# Mutating a minibinder against an ArsR family regulator

The target is an ArsR family transcriptional regulator from Pseudomonadota.

Target sequence: MTEPDVFRALADPTRRAVFERLSTAEMTVSDLTRGFAVSQPAISQHLAVLKGAGMVAERREGRQAWYRAAPGALEGLEAWVARYRTFWPERIEALKDVLRNMEDGEMDE

Starting minibinder: DDEEEEAAAAADADTYATATAFFAQALFALFTSSDDPSAISDVGVKINQKLNSQPPKKRKKIKKIFKKQLKRLLS

A model of the two together, with the target as the first chain:
């Protein structure tokens, strides 16, 4: 059984930060490069890894490539968690607590 | 079904992608954290804090999609 590509793709802190920014807005390589103290080729390499893992999608418009978080980023990770949930009881309980706290918070909305 | 229709109606493609990416990051953080119960609990608290800090205009939709994905995982 193979660890989800998502874990490998998110192992690098800079790559996690890139993915986080793309989870809030569609961006170009230039947009992303301005937000980090790394080169544009380095940003492009991070995007290639994320794209290869299915975590971001590329859309070309004219001469620019736009990137966004991909809708299917979750599939491999979700399947892995579901398959091995009995090995991680504390982490599953933490997820249940997250859900419980969300439902409690809905009363404030 | 009502939950599936409601999630689709609450999201445009951008909002759905944001919620999905956040859910993936939450799972990553939780399942790569140390085995220490305190550390695991702290990650769970941070997940809720980040959900509550989403931009006001999209917060309800993101939380709704995230909750549906979480319920599916835990079902």
């Amino acid at each position: 059984m193979t660890e989800p590509d998502v874990f490998r793709a998110l192992a690098d802190p800079t790559r996690r930060a890139v993915f986080e920014r793309l989870s809030t807005a569609e961006m170009t390589v230039s947009d992303l490069t301005r937000g980090f103290a790394v080169s544009q080729p380095a940003i492009s390499q991070h995007l290639a890894v994320l794209k290869g893992a299915g975590m971001v999608a590329e859309r070309r418009e004219g001469r620019q490539a736009w990137y966004r978080a991909a809708p299917g980023a979750l599939e491999g990770l979700e399947a892995w968690v579901a398959r091995y949930r009995t090995f991680w009881p504390e982490r599953i309980e933490a997820l249940k607590d997250v859900l419980r706290n969300m439902e409690d918070g809905e009363m404030d909305e | 079904d009502d939950e599936e229709e409601e999630a689709a109606a609450a999201a445009d493609a951008d909002t759905y992608a944001t919620a999905t990416a956040f859910f993936a990051q939450a799972l990553f953080a939780l399942f790569t954290s140390s085995d220490d119960p305190s550390a695991i609990s702290d990650v769970g608290v941070k997940i809720n804090q980040k959900l509550n800090s989403q931009p006001p205009k999209k917060r309800k939709k993101i939380k709704k999609i995230f909750k549906k994905q979480l319920k599916r995982l835990l079902s």

All structures and binding outcomes here come from computer prediction, not from measurement.

## Round 1: F31→I and K63→T

The starting design is our first reference, the design a variant must beat. Its F31, in helix 1, rests against target F7, W80, V81, W88, R91 and L95, while K63, in helix 3, touches target M102.

Together, F31→I and K63→T increase predicted affinity, and the variant becomes the reference. The binder repositions, with I31 meeting target V6, F7, L10, W80 and V81, and T63 still touching M102. A compact, branched side chain may fit this hydrophobic patch better, though neither mutation is tested alone.

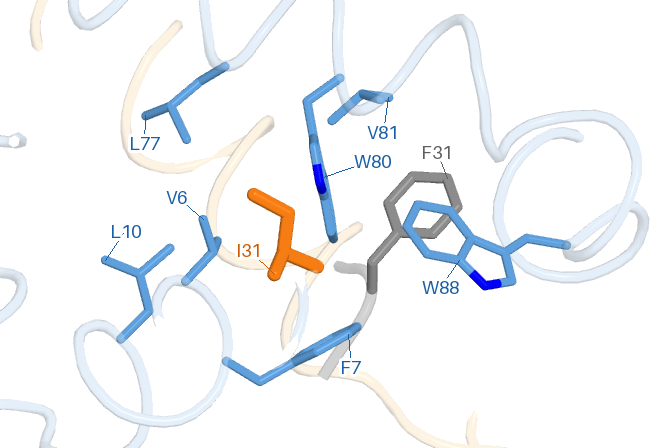
F31→I near target F7, L10, W80 and V81, with the old side chain gray, the new one orange and target residues blue. In every panel, a dashed line is a polar contact in that particular model; some don't hold up in repeat predictions, and the text doesn't count them.

## Round 2: L27→F and F28→L

In helix 1, L27 touches target E78, and F28 lies against target L10, R16, F19 and E20.

The predicted effect of L27→F with F28→L is strongly unfavorable, so the reference stands. F27 reaches target L74, L77 and V81, while L28 loses R16. Moving the ring one position along may disturb how the helix sits, despite the new hydrophobic contacts.

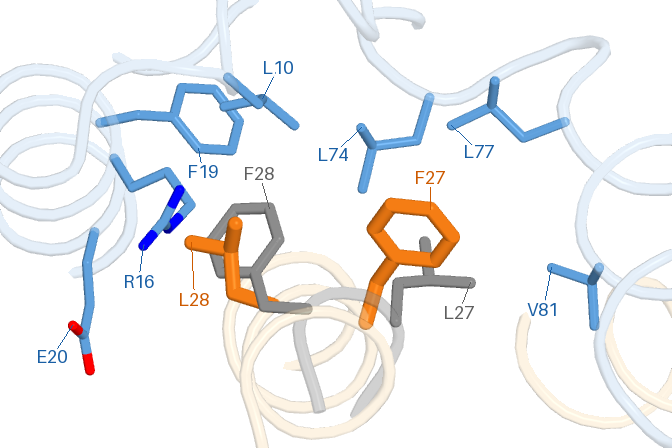
L27→F and F28→L near target R16, F19, L74 and L77.

## Round 3: L30→Y and L70→P

Binder L30 contacts target R91, I92 and L95, and its backbone hydrogen-bonds to R91. Binder L70 meets target L95 and L99.

With L30→Y and L70→P, affinity is estimated to be far below the reference's, and both are dropped. No reliable bound arrangement emerges. Proline, lacking a backbone NH, probably disrupts helix 3, and tyrosine may crowd the space around position 30.

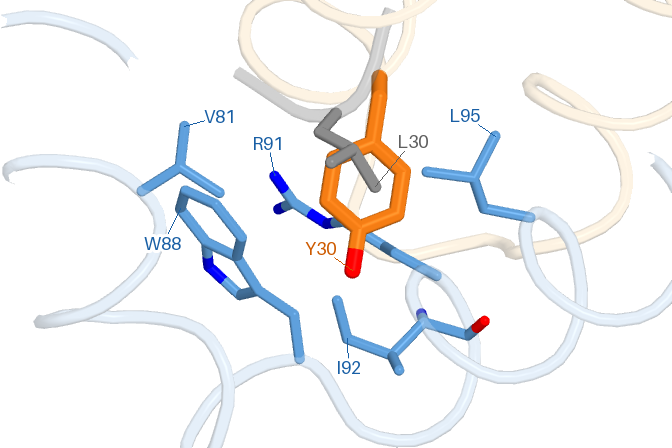
L30→Y overlaid on the reference's pose, near target R91, I92 and L95.

## Round 4: A24→Y and K60→I

Binder A24 only grazes target L74, and binder K60 is similarly marginal at target D108.

Once A24→Y and K60→I are in place, binding is expected to fall sharply, so neither is kept. Y24 touches target S23 and L74, I60 finds no lasting partner, and binder I31 loses target V6 and L10. Tyrosine may nudge helix 1 out of place, but the lost lysine could also matter.

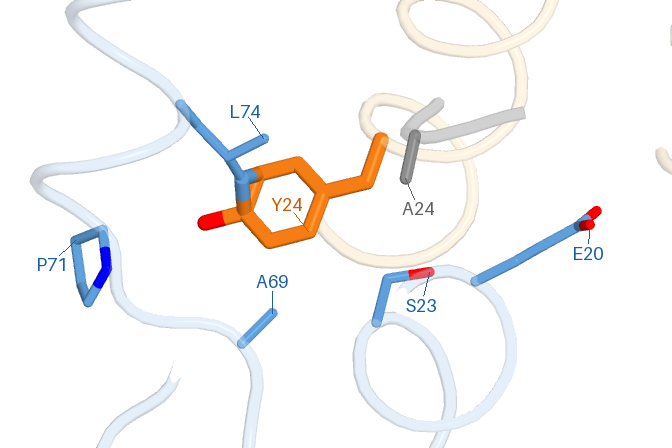
A24→Y near target S23 and L74.

## Round 5: L30→M and G44→W

Binder L30 sits against target R91, I92 and L95, while G44, in helix 2, skims target V98.

L30→M with G44→W weakens modelled binding, and the reference stays. M30 gains target V81 and W88 but loses L95, and W44 leans on V98. Binder I31 again loses target V6 and L10, so the new contacts may come at the expense of fit nearby.

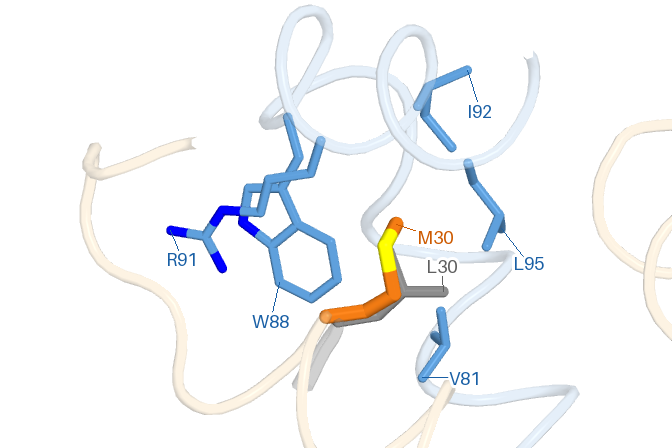
L30→M near target V81, W88, I92 and L95.

## Round 6: K60→N, L74→E and S75→Y

Binder L74 lies against target I92, L95 and K96, and the backbones of binder L74 and S75 hydrogen-bond to target R85. Binder K60 brushes target D108.

The K60→N, L74→E and S75→Y changes greatly decrease predicted affinity and are discarded. The binder can no longer be placed with confidence. A plausible cause is glutamate's charge, which is costly to bury against the target's I92 and L95.

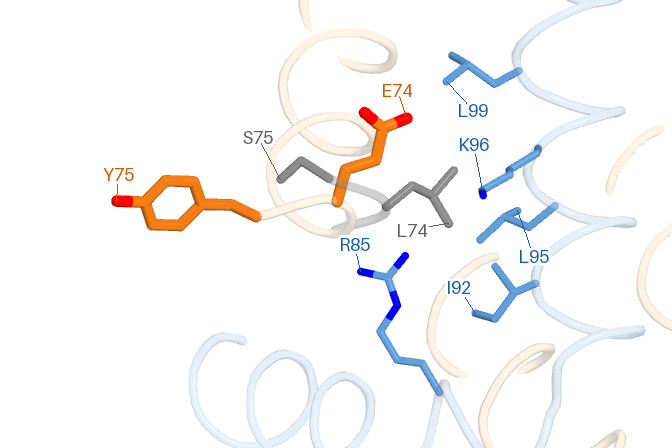
L74→E and S75→Y overlaid on the reference's pose, near target R85, I92 and L95.

## Round 7: F28→T, S34→T and R59→K

Binder F28 covers target L10, R16, F19 and E20. The backbone of loop residue S34 hydrogen-bonds to target R91, and binder R59 has no persistent target partner.

The computed effect of F28→T, S34→T and R59→K is roughly neutral, leaving the reference in place. T28 keeps target L10 and F19 and hydrogen-bonds to E20, perhaps compensating for the missing ring. T34 preserves the backbone bond, and K59 stays uninvolved.

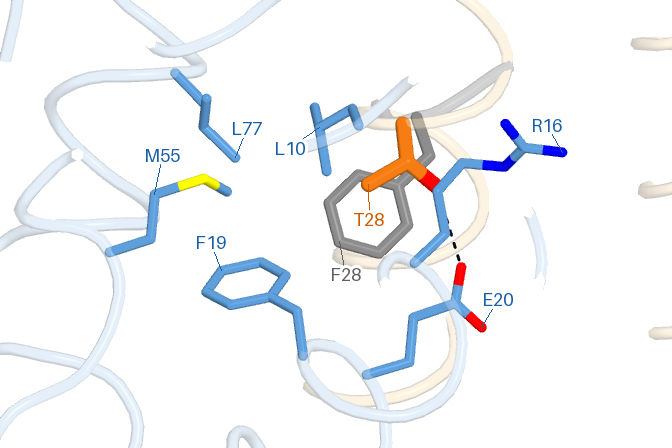
F28→T near target L10, F19 and E20.

## Round 8: A17→G and T63→K

Binder A17 touches target T24, and binder T63 touches target M102.

The variant with A17→G and T63→K has a higher estimated affinity and becomes the reference. G17 lightly contacts target S23 and T24, and the restored K63 hydrogen-bonds to the backbone of target M102. Lysine's reach or the room freed by glycine could explain the gain. Threonine's dispensability also hints that I31 drove round 1.

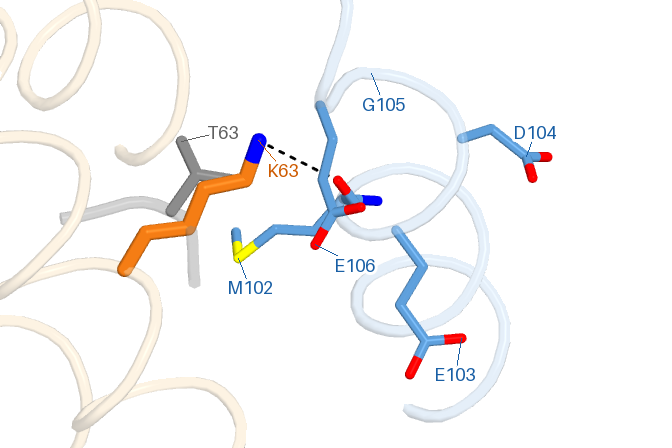
T63→K near target M102 and E106.

## Round 9: L27→F and S75→D

Binder L27 now touches target L74, and the backbone of binder S75 bonds to target R85.

With L27→F and S75→D, binding is expected to drop steeply, and the reference is retained. F27 meets target L77, W80 and V81, while binder I31 loses L77. D75 loses the bond to R85 despite its complementary charge. F27 has now appeared in two large setbacks, suggesting that it crowds its neighbors, although it is never tested alone.

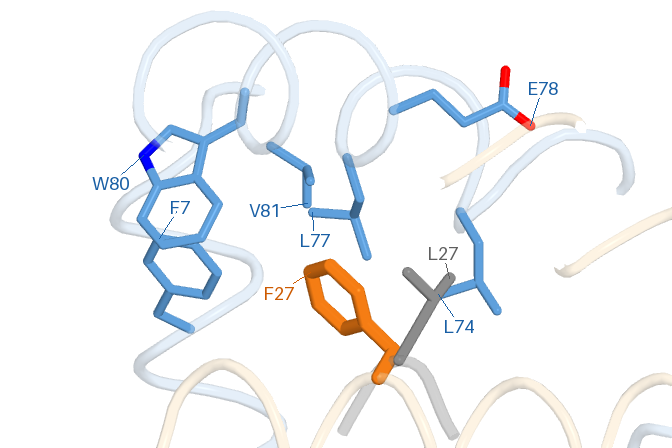
L27→F near target L74, L77, W80 and V81.

## Round 10: F28→L and I31→L

Binder F28 contacts target L10, R16, F19 and L77, and binder I31 contacts target F7, L77, W80 and V81.

F28→L with I31→L weakens predicted binding, so both are dropped. L28 keeps only target L10 and F19, while L31 trades F7 and W80 for L10 and W88. Leucine and isoleucine are the same size but branch differently, so shape may matter at position 31.

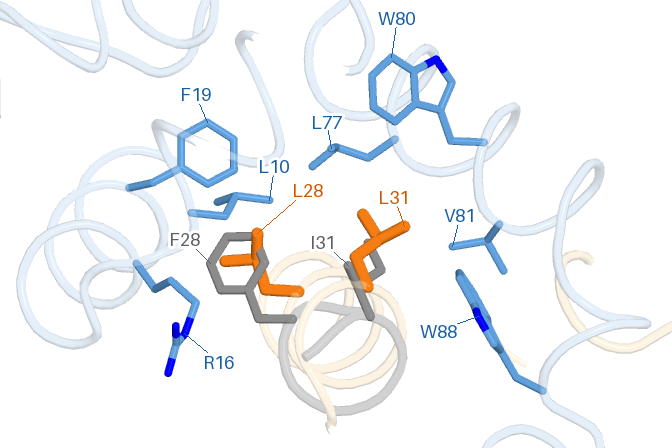
F28→L and I31→L near target L10, F19, W80 and W88.

## Round 11: F28→N, R59→E and F66→Y

Binder F28 spans target L10, R16, F19 and L77, binder F66 rests on target M102, and R59 makes no regular target contact.

F28→N, R59→E and F66→Y decrease computed affinity greatly and are not kept. N28 retains only target R16, Y66 still touches M102, and E59 stays unengaged. Unlike threonine, which has a methyl group, asparagine may be too polar for target L10 and F19. The other mutations could contribute.

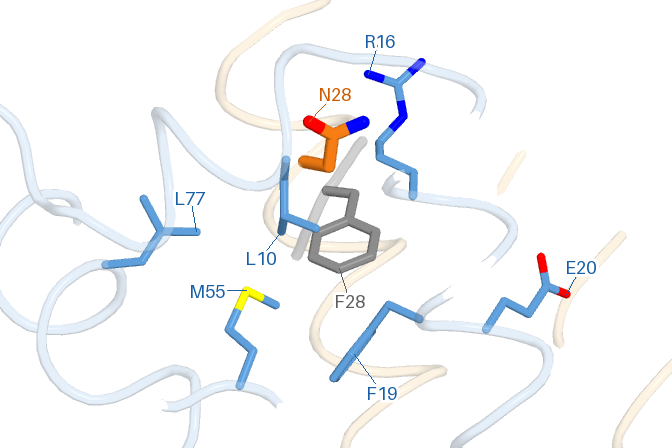
F28→N near target L10, R16 and F19.

## Round 12: D14→R, T18→I and S41→R

Binder D14 has no consistent target partner, T18 grazes target T24, and S41, in helix 2, skims target A94 and V98.

The predicted effect of D14→R, T18→I and S41→R is favorable, and all enter the reference. R14 hydrogen-bonds to the backbone of target T24, which I18 touches only lightly. R41 lies along target A94 and forms a salt bridge with D97. The long arginines probably help by reaching polar partners that shorter residues miss.

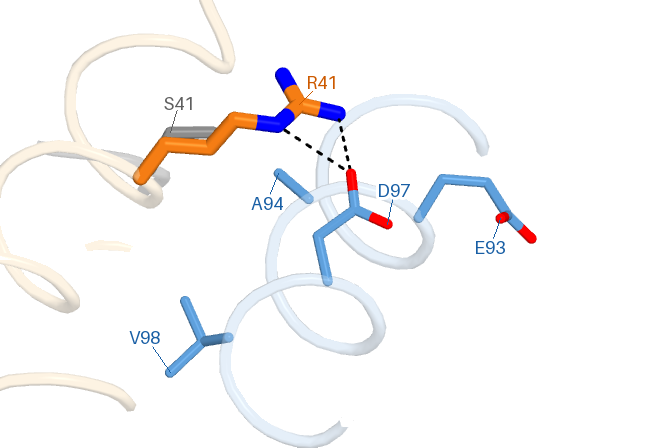
S41→R near target A94 and D97.

## Round 13: F23→Y, A24→F and Q54→M

Binder F23 contacts target L74 and E78, binder A24 touches target F19, and loop residue Q54 has no stable target contact.

With F23→Y, A24→F and Q54→M, estimated affinity is higher, making this the reference. Y23 adds a hydrogen bond to target E78, while M54 stays unengaged. F24 nestles among target L10, R16, F19, E20, L74 and L77, probably filling space that alanine leaves empty. Tyrosine does not settle there in round 4, perhaps because of its hydroxyl or the different surrounding sequence.

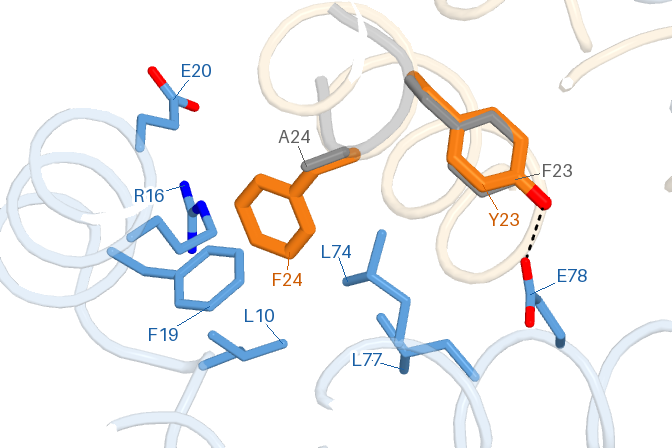
F23→Y and A24→F near target L10, F19, L77 and E78.

## Round 14: N48→Q and K67→R

Binder N48 touches target M102. Binder K67 runs along target L99, M102 and E103 and forms a salt bridge with E106.

After N48→Q and K67→R, binding is expected to stay about level, so the reference is unchanged. Q48 keeps target M102, and R67 moves the salt bridge to E103. This acidic stretch seems to accept either positive side chain at position 67.

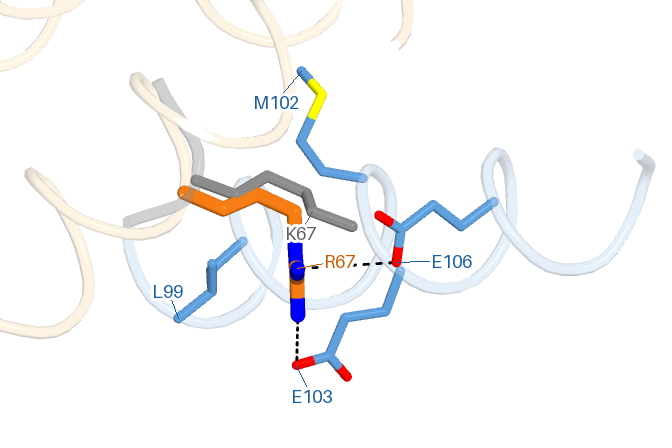
K67→R near target E103 and E106.

## Round 15: F24→L and F66→Y

Binder F24 occupies the site around target L10, F19, L74 and L77, and binder F66 contacts target M102.

F24→L with F66→Y weakens modelled binding, and neither is carried forward. L24 reaches only target F19 and E20, and binder Q25 loses its hydrogen bond to E20. Leucine probably underfills the site. Y66 keeps M102, but it also features in round 11's decline and may share responsibility.

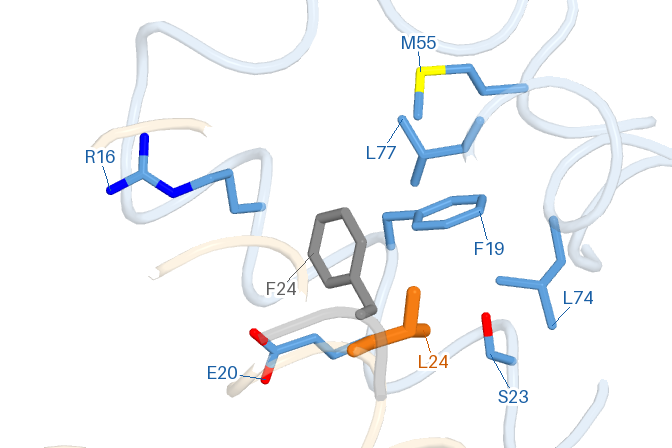
F24→L near target F19, E20, L74 and L77.

## Round 16: Q25→H, I31→K and K63→R

Binder Q25 hydrogen-bonds to target E20, I31 sits against target F7, L77, W80 and V81, and K63 bonds to the backbone of target M102.

Q25→H, I31→K and K63→R decrease predicted affinity, so the reference holds. H25 preserves its bond, while R63 exchanges the backbone bond for a salt bridge with target E109. K31 loses target L77 and V81, and its charge in a hydrophobic patch is the likeliest problem.

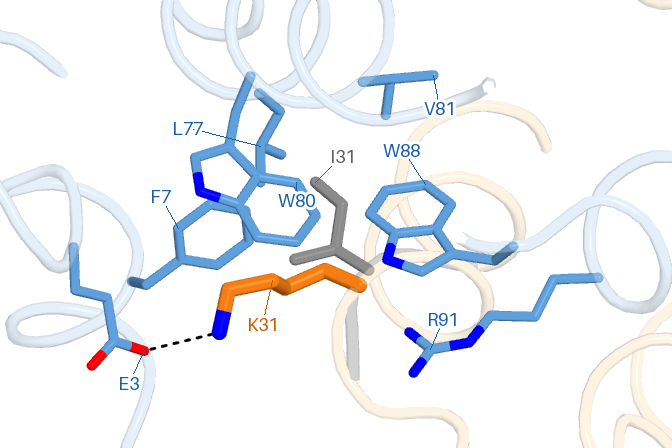
I31→K near target F7, L77, W80 and V81.

## Round 17: R14→T and G17→T

Binder R14 now only brushes target T24, while the backbone of G17 hydrogen-bonds to target S23.

The computed effect of R14→T with G17→T is strongly unfavorable, and both are dropped. T14 has no lasting contact, and T17 touches target T24 but loses the S23 bond. Binder F24 also loses target R16 and E20, suggesting that threonine's bulk props helix 1 away from the target.

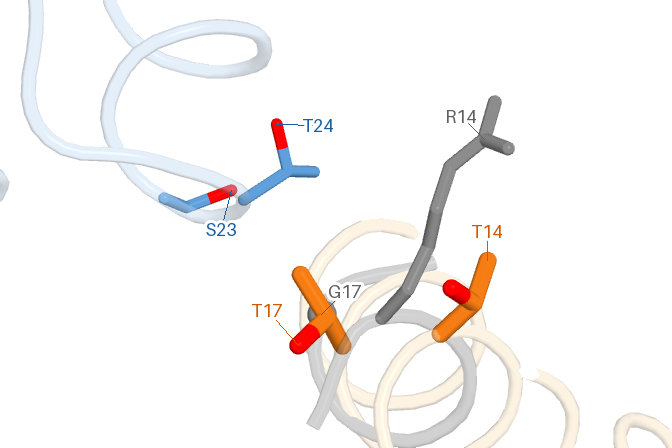
R14→T and G17→T near target S23 and T24.

## Round 18: D35→N and I40→V

Loop residue D35 grazes target E90, and binder I40 contacts target R91, A94 and L95.

With D35→N and I40→V, estimated affinity is close to the reference's, and neither is adopted. N35 has no steady partner, while V40 loses target R91 but keeps A94 and L95. Those remaining hydrophobic contacts appear sufficient.

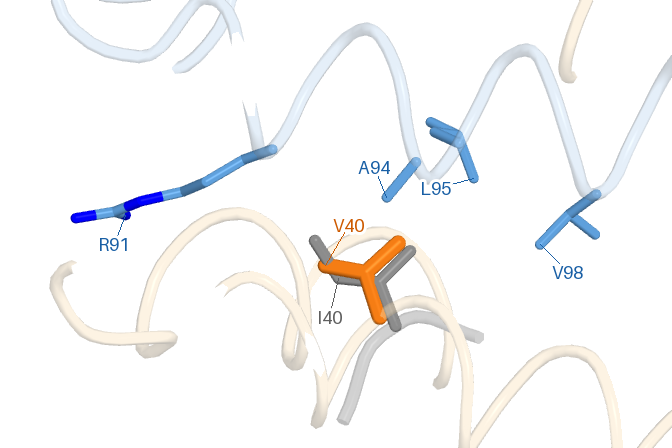
I40→V near target R91, A94 and L95.

## What the predictions favor

The best design is the one from round 13, with a confidently modelled interface and far better predicted binding than the start. It carries D14→R, A17→G, T18→I, F23→Y, A24→F, F31→I, S41→R and Q54→M.

Final minibinder: DDEEEEAAAAADARTYGIATAFYFQALFALITSSDDPSAIRDVGVKINQKLNSMPPKKRKKIKKIFKKQLKRLLS

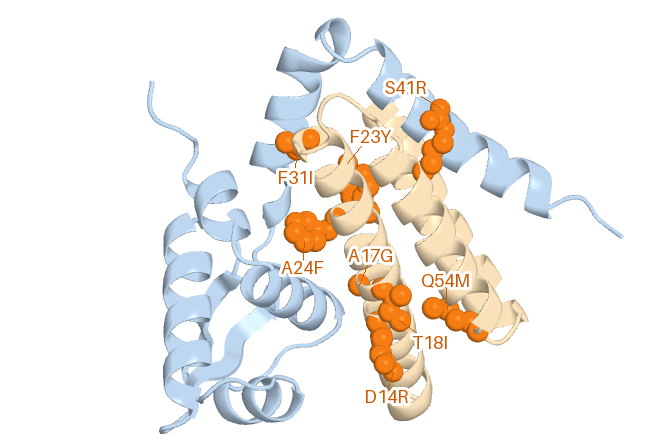
The final complex, with the target pale blue, the binder pale orange and side chains that differ from the start as orange spheres.

Because mutations are tested in groups, single-position preferences remain inferences. On binder helix 1, the predictions favor phenylalanine at 24, between target F19 and L77, and isoleucine at 31, against target F7, W80 and V81. Leucine suits 27 and 30, glycine at 17 permits a close approach to target S23, and position 28 accepts phenylalanine or threonine.

On the other helices, hydrophobic binder residues at 40, 66, 70 and 74 cover the target's stretch from I92 to M102. Polar contacts complete the interface: binder Y23 pairs with target E78, Q25 with E20, R41 with D97, and K67 and K71 with E106 and E103. Binder backbone groups hold target R85 and R91.

The predictions argue against charge at binder positions 31 and 74, proline at 70, large rings at 27 and 30, leucine or asparagine at 28, and added bulk at 17. They favor side chains that fill the target's hydrophobic patches without displacing their neighbors.